The target's only tryptophan lay on a helix, in a patch of mostly hydrophobic side chains near the exposed edge of a β-sheet. That target was a beta-hydroxyacyl-ACP dehydratase from Pseudoalteromonas, and the binder was a 92-residue minibinder. All the structures and binding effects you will hear about were predicted by computer, and none was measured at the bench.

Here is the target: MNKKNKADLSELLDIQDPFLMIDAYELIEAGQSAIGVKHLDAQDWFFQCHLPKSGVMPGTMQIEGMLQTLVLLIYDSFPHGENRALVNEIKVKLLSTITVKSSTEIKYEARIISMRRGICKGEVKGFREGELICSGEFTYVSPHLMATPKLT

And here is the starting binder: QPLLKIHIEYDLDELRPDDDDDDDDDDEVDVEITFDDDGTVHVHARHGDDRLEAEFQADRDPDDPRDYFRALLRVWFYIDEFLELALEKRRR

In silico complex, binder last:
């Protein structure tokens, strides 16, 4: 199934509300790209408890949405390999403030840049009404290959 | 050795109501978060000469990547508090 709803996402990610930061997912092409969507509502918990005078979505929740989208793309792209690679490095740019008064969704476009020898590099771009609002580069490594600079 | 390193760059230029200055070196906030294998999370943020440093123990298995998602929620208050201070300085 190329499209997944919230119940599917909760099972695949082993994450439950309120920590699901995407509400829908669609695989575009395995090994290449996928889309995640987060619908924003004024009643979302993070608008209620995070700087409530500002009404701003935390940047860390945008990072989480990008990660959840990319992880699902990785799982869909490599179903026969080890899918429990560790996220080793995240580099993100947050370009626009997201508030309750704007559009009601963020669209995360994830793609795989490279995959070799247990290292996967991915990129996710977040959009609101076609405007780029965030971008990130993510490096996944296998636990058995992670940080082996000191061999004895 | 850190298991995960996160670098975030916030571009405060998108938040300015008045575009009087284009060369904005002081309009960025840089955040670095590291997760150590003993469960310690370090947060370091910078805006011009202003710095934030904090650390806490994440309640997670350092070898389980699924727990990284939960740890991001816990750092958000540090980051966003620092961002509000940076935005308040720009309004002066």
């Amino acid at each position: 199934m190329n499209k997944k709803n919230k119940a599917d996402l909760s099972e695949l990610l082993d994450i439950q509300d309120p920590f699901l930061m995407i509400d829908a997912y669609e695989l575009i092409e395995a090994g290449q790209s996928a889309i995640g969507v987060k619908h924003l509502d004024a009643q979302d918990w993070f608008f209620q408890c995070h700087l409530p005078k500002s009404g701003v979505m935390p940047g860390t929740m945008q990072i989480e949405g990008m990660l959840q989208t990319l992880v699902l793309l990785i799982y869909d792209s490599f179903p026969h390999g080890e899918n429990r690679a560790l996220v080793n490095e995240i580099k993100v740019k947050l370009l626009s403030t997201i508030t309750v008064k704007s559009s009601t969704e963020i669209k995360y476009e994830a793609r795989i840049i490279s995959m070799r020898r247990g290292i996967c590099k991915g990129e996710v771009k977040g959009f609101r009404e076609g405007e780029l609002i965030c971008s990130g580069e993510f490096t996944y490594v296998s636990p058995h290959l992670m940080a082996t600079p000191k061999l004895t | 050795q850190p298991l995960l390193k996160i670098h975030i760059e916030y571009d405060l230029d998108e938040l300015r109501p008045d575009d009087d200055d284009d060369d904005d070196d002081d309009d960025e906030v840089d955040v670095e978060i590291t997760f150590d294998d003993d469960g310690t999370v370090h947060v370091h943020a910078r805006h011009g000469d202003d710095r934030l440093e904090a650390e806490f123990q994440a309640d997670r298995d350092p070898d389980d990547p699924r727990d990284y998602f939960r740890a991001l929620l816990r750092v958000w208050f540090y980051i966003d508090e620092f961002l509000e201070l940076a935005l308040e300085k720009r309004r002066r």

The binder's first strand paired with the target's edge strand, from N88 to L94. Its first helix lay across the tryptophan, target W45, and neighbours including F19, H50, T60 and E64. Each mutant was compared with the template, meaning the best design up to that point.

We begin with L to M at position 4 and L to P at position 72, which together ranked lower. Binder L4 had rested against target V87 through I90, while L72 had grazed T60. The mutant had no reliable pose, so its contacts could not be read. Proline may have disrupted the helix, but the two mutations were not separated.

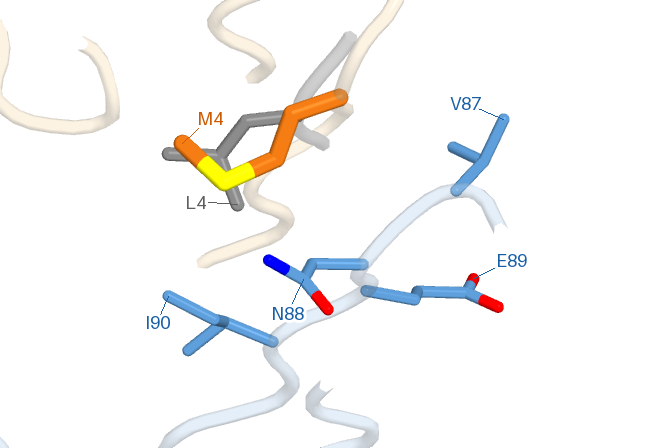
L to M at position 4 beside target V87 through I90, with the old side chain gray, the new one orange and target residues blue. Dashes in these pictures mark polar contacts in a single prediction; some don't hold up in repeat predictions, and the text doesn't count them.

L to V at position 3 left the ranking about level. Either side chain only brushed target V87 and N88 from the binder's strand. A backbone hydrogen bond appeared between binder L15 and target T97, without evident benefit, and the starting design remained the template.

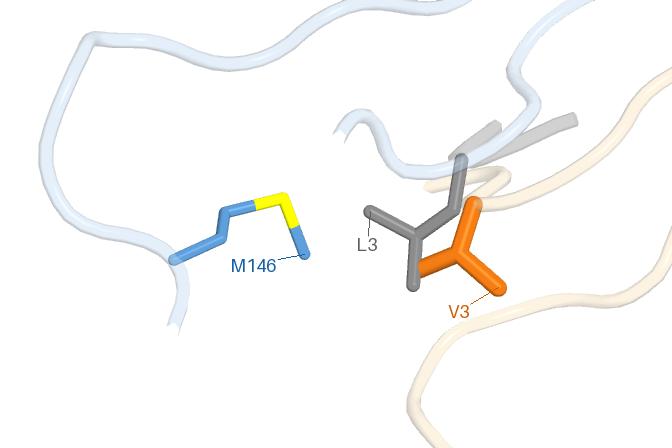
L to V at position 3, shown with target M146.

W to Q at position 76 was predicted to improve binding. On the binder's helix, tryptophan had covered target W45, F46, H50, P58 and T60. Glutamine gave up W45 and F46 but hydrogen-bonded to the side chain and backbone of T60, suggesting that polar partners mattered more here than bulk. Although binder R66 lost its salt bridge to target D14, this became the template.

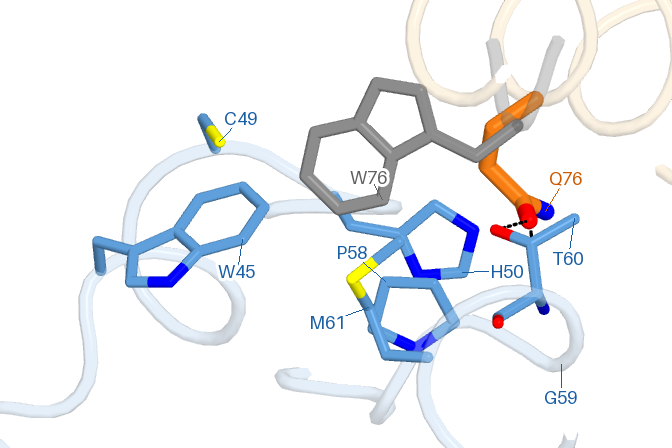
W to Q at position 76, with target W45, H50, P58 and T60 among the residues drawn.

A mutant combining I to W at position 8 with E to W at position 9 ranked lower. Binder I8 had nestled against target I63 and L94, and tryptophan reached T60 and V92 as well. But position 9 lost its backbone hydrogen bonds to target V92 and L94, and binder Q76 lost touch with H50. The large rings probably disturbed the strand pairing, though either could have been responsible.

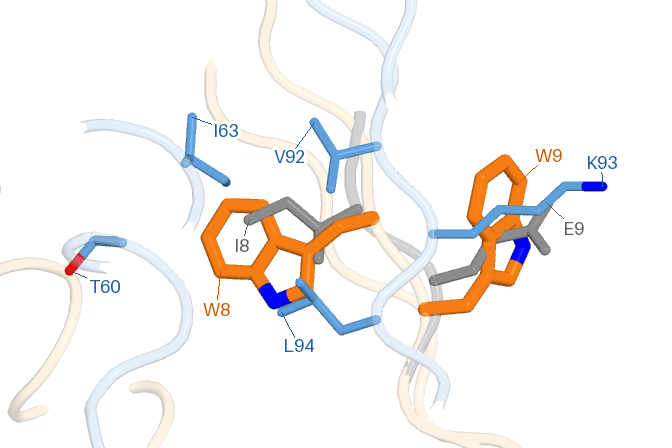
I to W at position 8 and E to W at position 9, near target T60, I63 and V92 through L94.

Next came L to M at position 15, which was predicted to boost binding. This binder loop residue made only glancing contact with target T97 before and after, so the contacts offered no explanation. The methionine was carried forward.

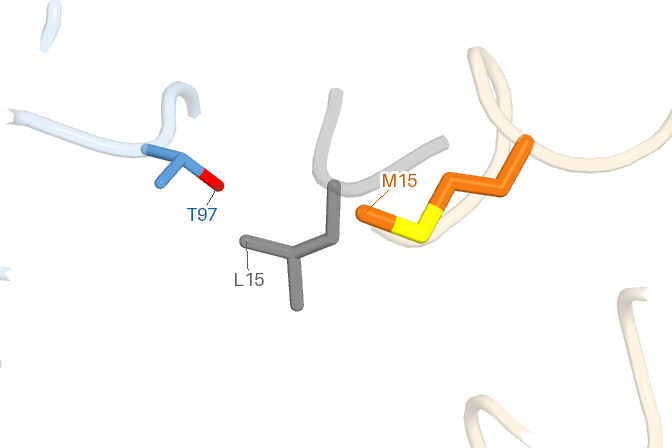
L to M at position 15 near target T97, with the old binder laid onto the new pose.

K to R at position 5, together with Y to R at position 68, ranked higher. Position 5 kept its backbone hydrogen bonds to target N88 and I90. On the helix, tyrosine had merely leaned on target E64, whereas arginine formed a salt bridge with it. That charge pairing was a plausible cause, though it was never tested alone. Both arginines entered the template.

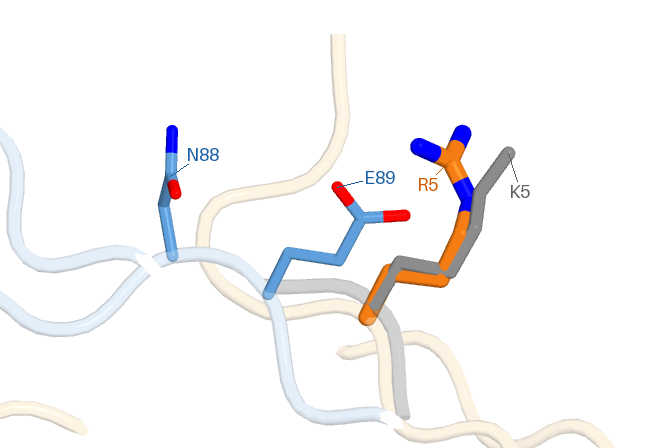
K to R at position 5, beside target N88 and E89.

With L to N at position 72, the prediction was for impaired binding. Leucine by now sat against target T60 and E64, while asparagine hardly reached T60, and binder D63 also came away from target L86. A shorter, polar side chain apparently filled this space poorly, so leucine stayed.

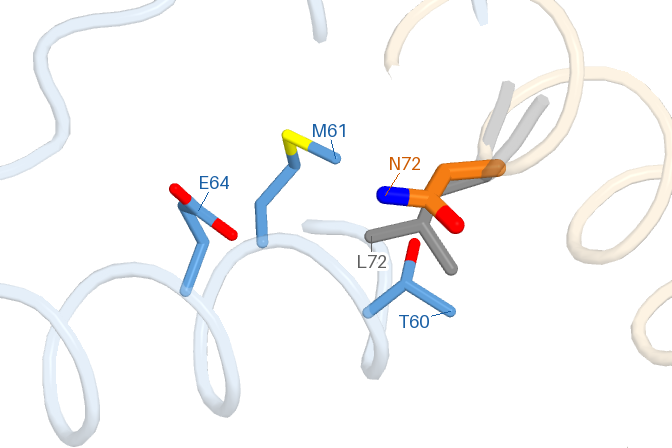
L to N at position 72, facing target T60, M61 and E64.

Q to L at position 76 ranked far lower. Leucine still met target H50 and P58, but it could not replace glutamine's hydrogen bonds to the T60 side chain and the backbone of G59 and T60. Binder R66 and L72 also lost their contacts, although E14 gained one with target S96. Since glutamine had outranked both tryptophan and leucine, its amide seemed to anchor the helix.

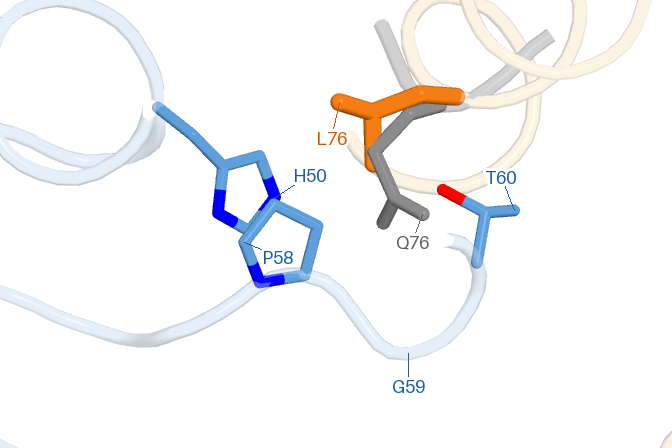
Q to L at position 76, with target H50, P58, G59 and T60.

One residue along, F to P at position 77 made little predicted difference. Phenylalanine had just skimmed target H50, proline had no consistent partner, and binder F69 picked up target M21. Even a likely helix breaker was tolerated here, but the template kept phenylalanine.

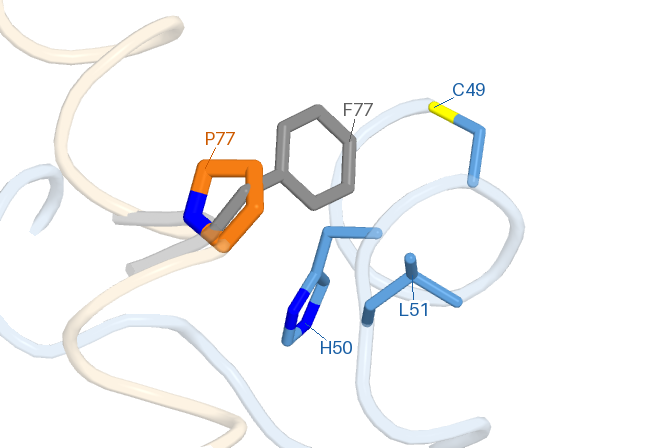
F to P at position 77, near target C49, H50 and L51.

D to Q at position 63, paired with F to Q at position 69, was predicted to improve binding. In the binder's loop, aspartate had touched target L86, and the longer glutamine added V87, hydrogen-bonding to its backbone. On the helix, phenylalanine had lain against target P18, F19, W45 and M61. Its replacement stayed against F19 and M61 and hydrogen-bonded to E64 and the F19 backbone.

Nearby, binder R68 gained target L67 and binder L73 gained C49, while L72 let go of E64. Both glutamines appeared to satisfy polar groups among hydrophobic residues, so neither could take sole credit. They were kept together.

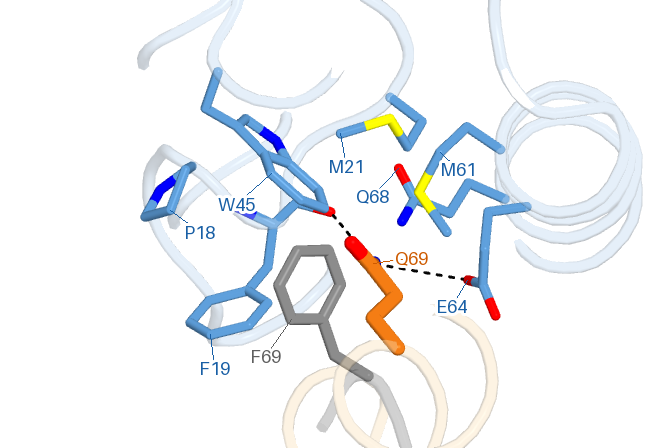
F to Q at position 69, with target F19, W45, M61 and E64 among its surroundings.

The ranking held steady for H to E at position 7 with P to A at position 65. Glutamate preserved the backbone bonds to target I90 and V92 and the contact with K91, but brought a like charge near E89. Alanine met target I15 as proline had, and binder F77 slipped off H50. Neither mutation was retained.

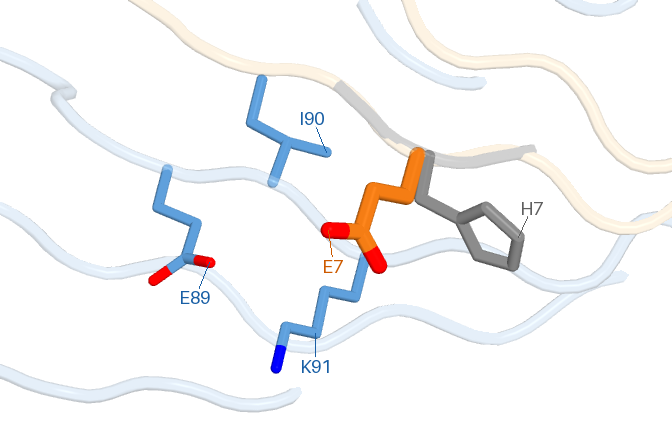
H to E at position 7, opposite target E89, I90 and K91.

H to E at position 7 returned alongside E to Q at position 14, and predicted binding was again essentially unchanged. Position 7 behaved as before, loop position 14 kept its contact with target L95, and binder L73 lost C49. The pairing at position 7 ran through the backbone, which may explain its tolerance. The template stood.

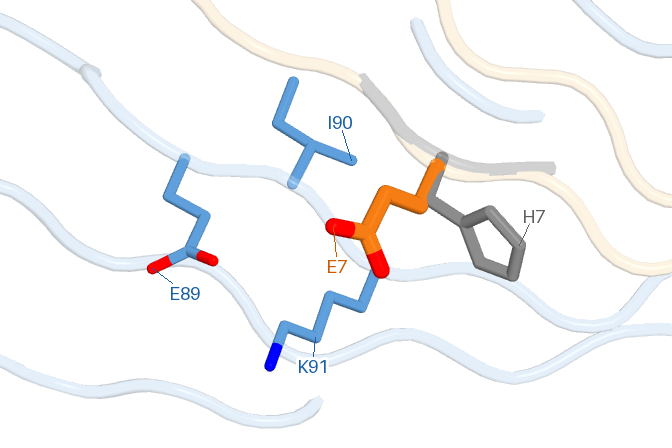
H to E at position 7 in this mutant, again with target E89 through K91.

M to Y at position 15 ranked alongside the template. Tyrosine lay more fully against target T97 than methionine had, but the extra contact brought no apparent gain, and methionine remained.

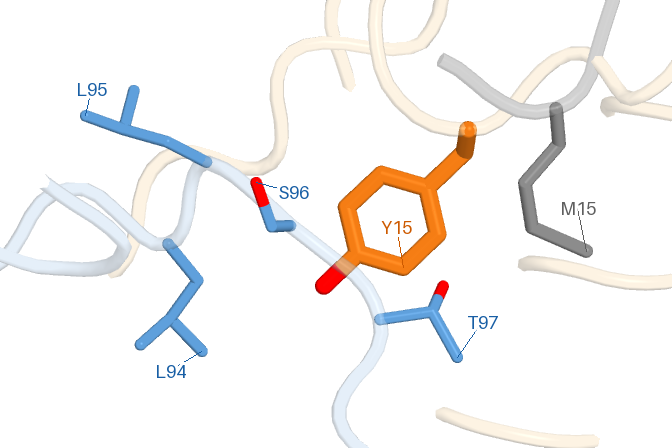
M to Y at position 15, beside target L94 through T97.

Reversing a charge, R to E at position 66 was predicted to leave binding much as it was. Both side chains rested on target F19 from the binder's helix, suggesting that this contact depended little on charge. Arginine stayed.

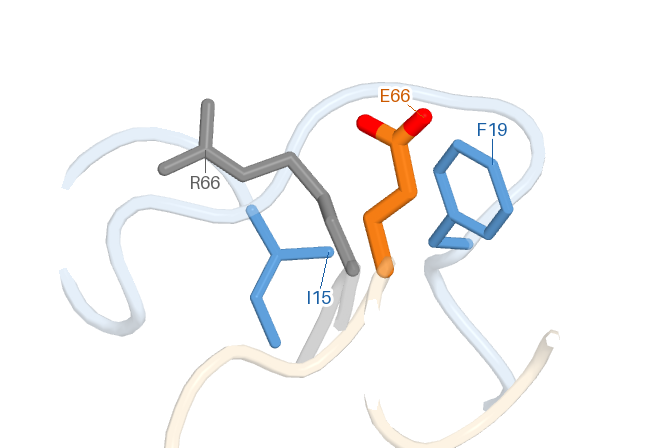
R to E at position 66, near target I15 and F19.

M to Y at position 15 with D to N at position 64 also ranked about the same. This time tyrosine, like methionine, only grazed target T97, and binder loop position 64 had no lasting target contact in either form. Neither was adopted.

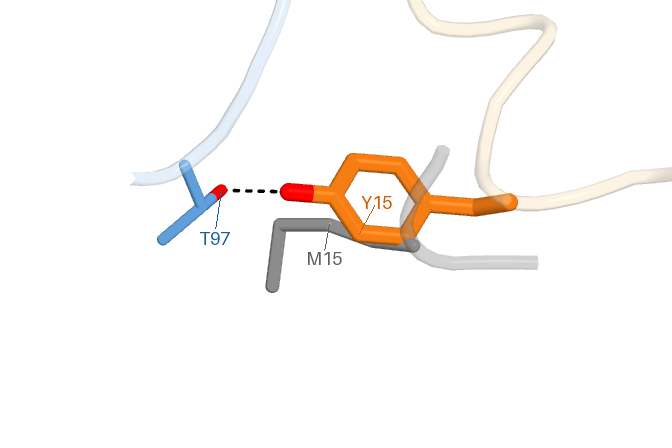
M to Y at position 15, shown with target T97.

The best design overall was therefore the template carrying R5, M15, Q63, R68, Q69 and Q76. It ranked far higher than the start, and its interface was predicted with confidence.

Its sequence was: QPLLRIHIEYDLDEMRPDDDDDDDDDDEVDVEITFDDDGTVHVHARHGDDRLEAEFQADRDPQDPRDRQRALLRVQFYIDEFLELALEKRRR

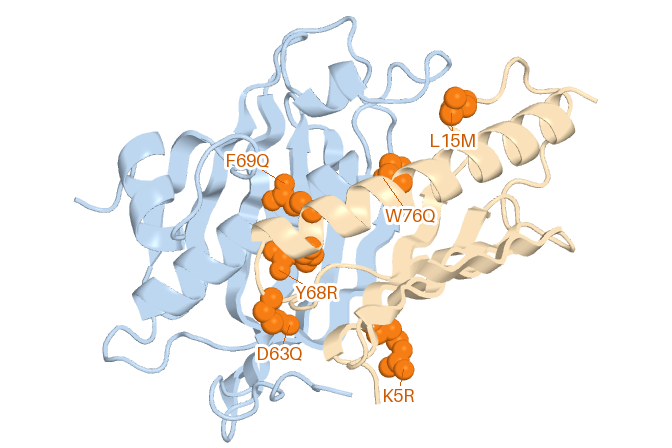
The whole final complex, with the target pale blue, the binder pale orange and side chains that differ from the start as orange spheres.

So what did this target want? The predictions favored a binder strand, positions 5 to 11, paired backbone to backbone with target N88 through L94, with hydrophobic L4, I6 and I8 alongside. On the helix, the clearest preference was for glutamine at 76, bonding to target G59 and T60. Leucine suited position 72, and L73 covered target W45 and C49. Arginine at 68 and glutamine at 69, both engaging target E64, and glutamine at 63, reaching the V87 backbone, were favored too, though only within double mutants. At 15, methionine outranked leucine, and tyrosine did about as well.

The predictions argued against hydrophobic replacements at 76, asparagine at 72, paired tryptophans at 8 and 9, and proline at 72 combined with methionine at 4. Much of this surface looked greasy, yet the higher-ranked designs also supplied partners for the polar groups within it.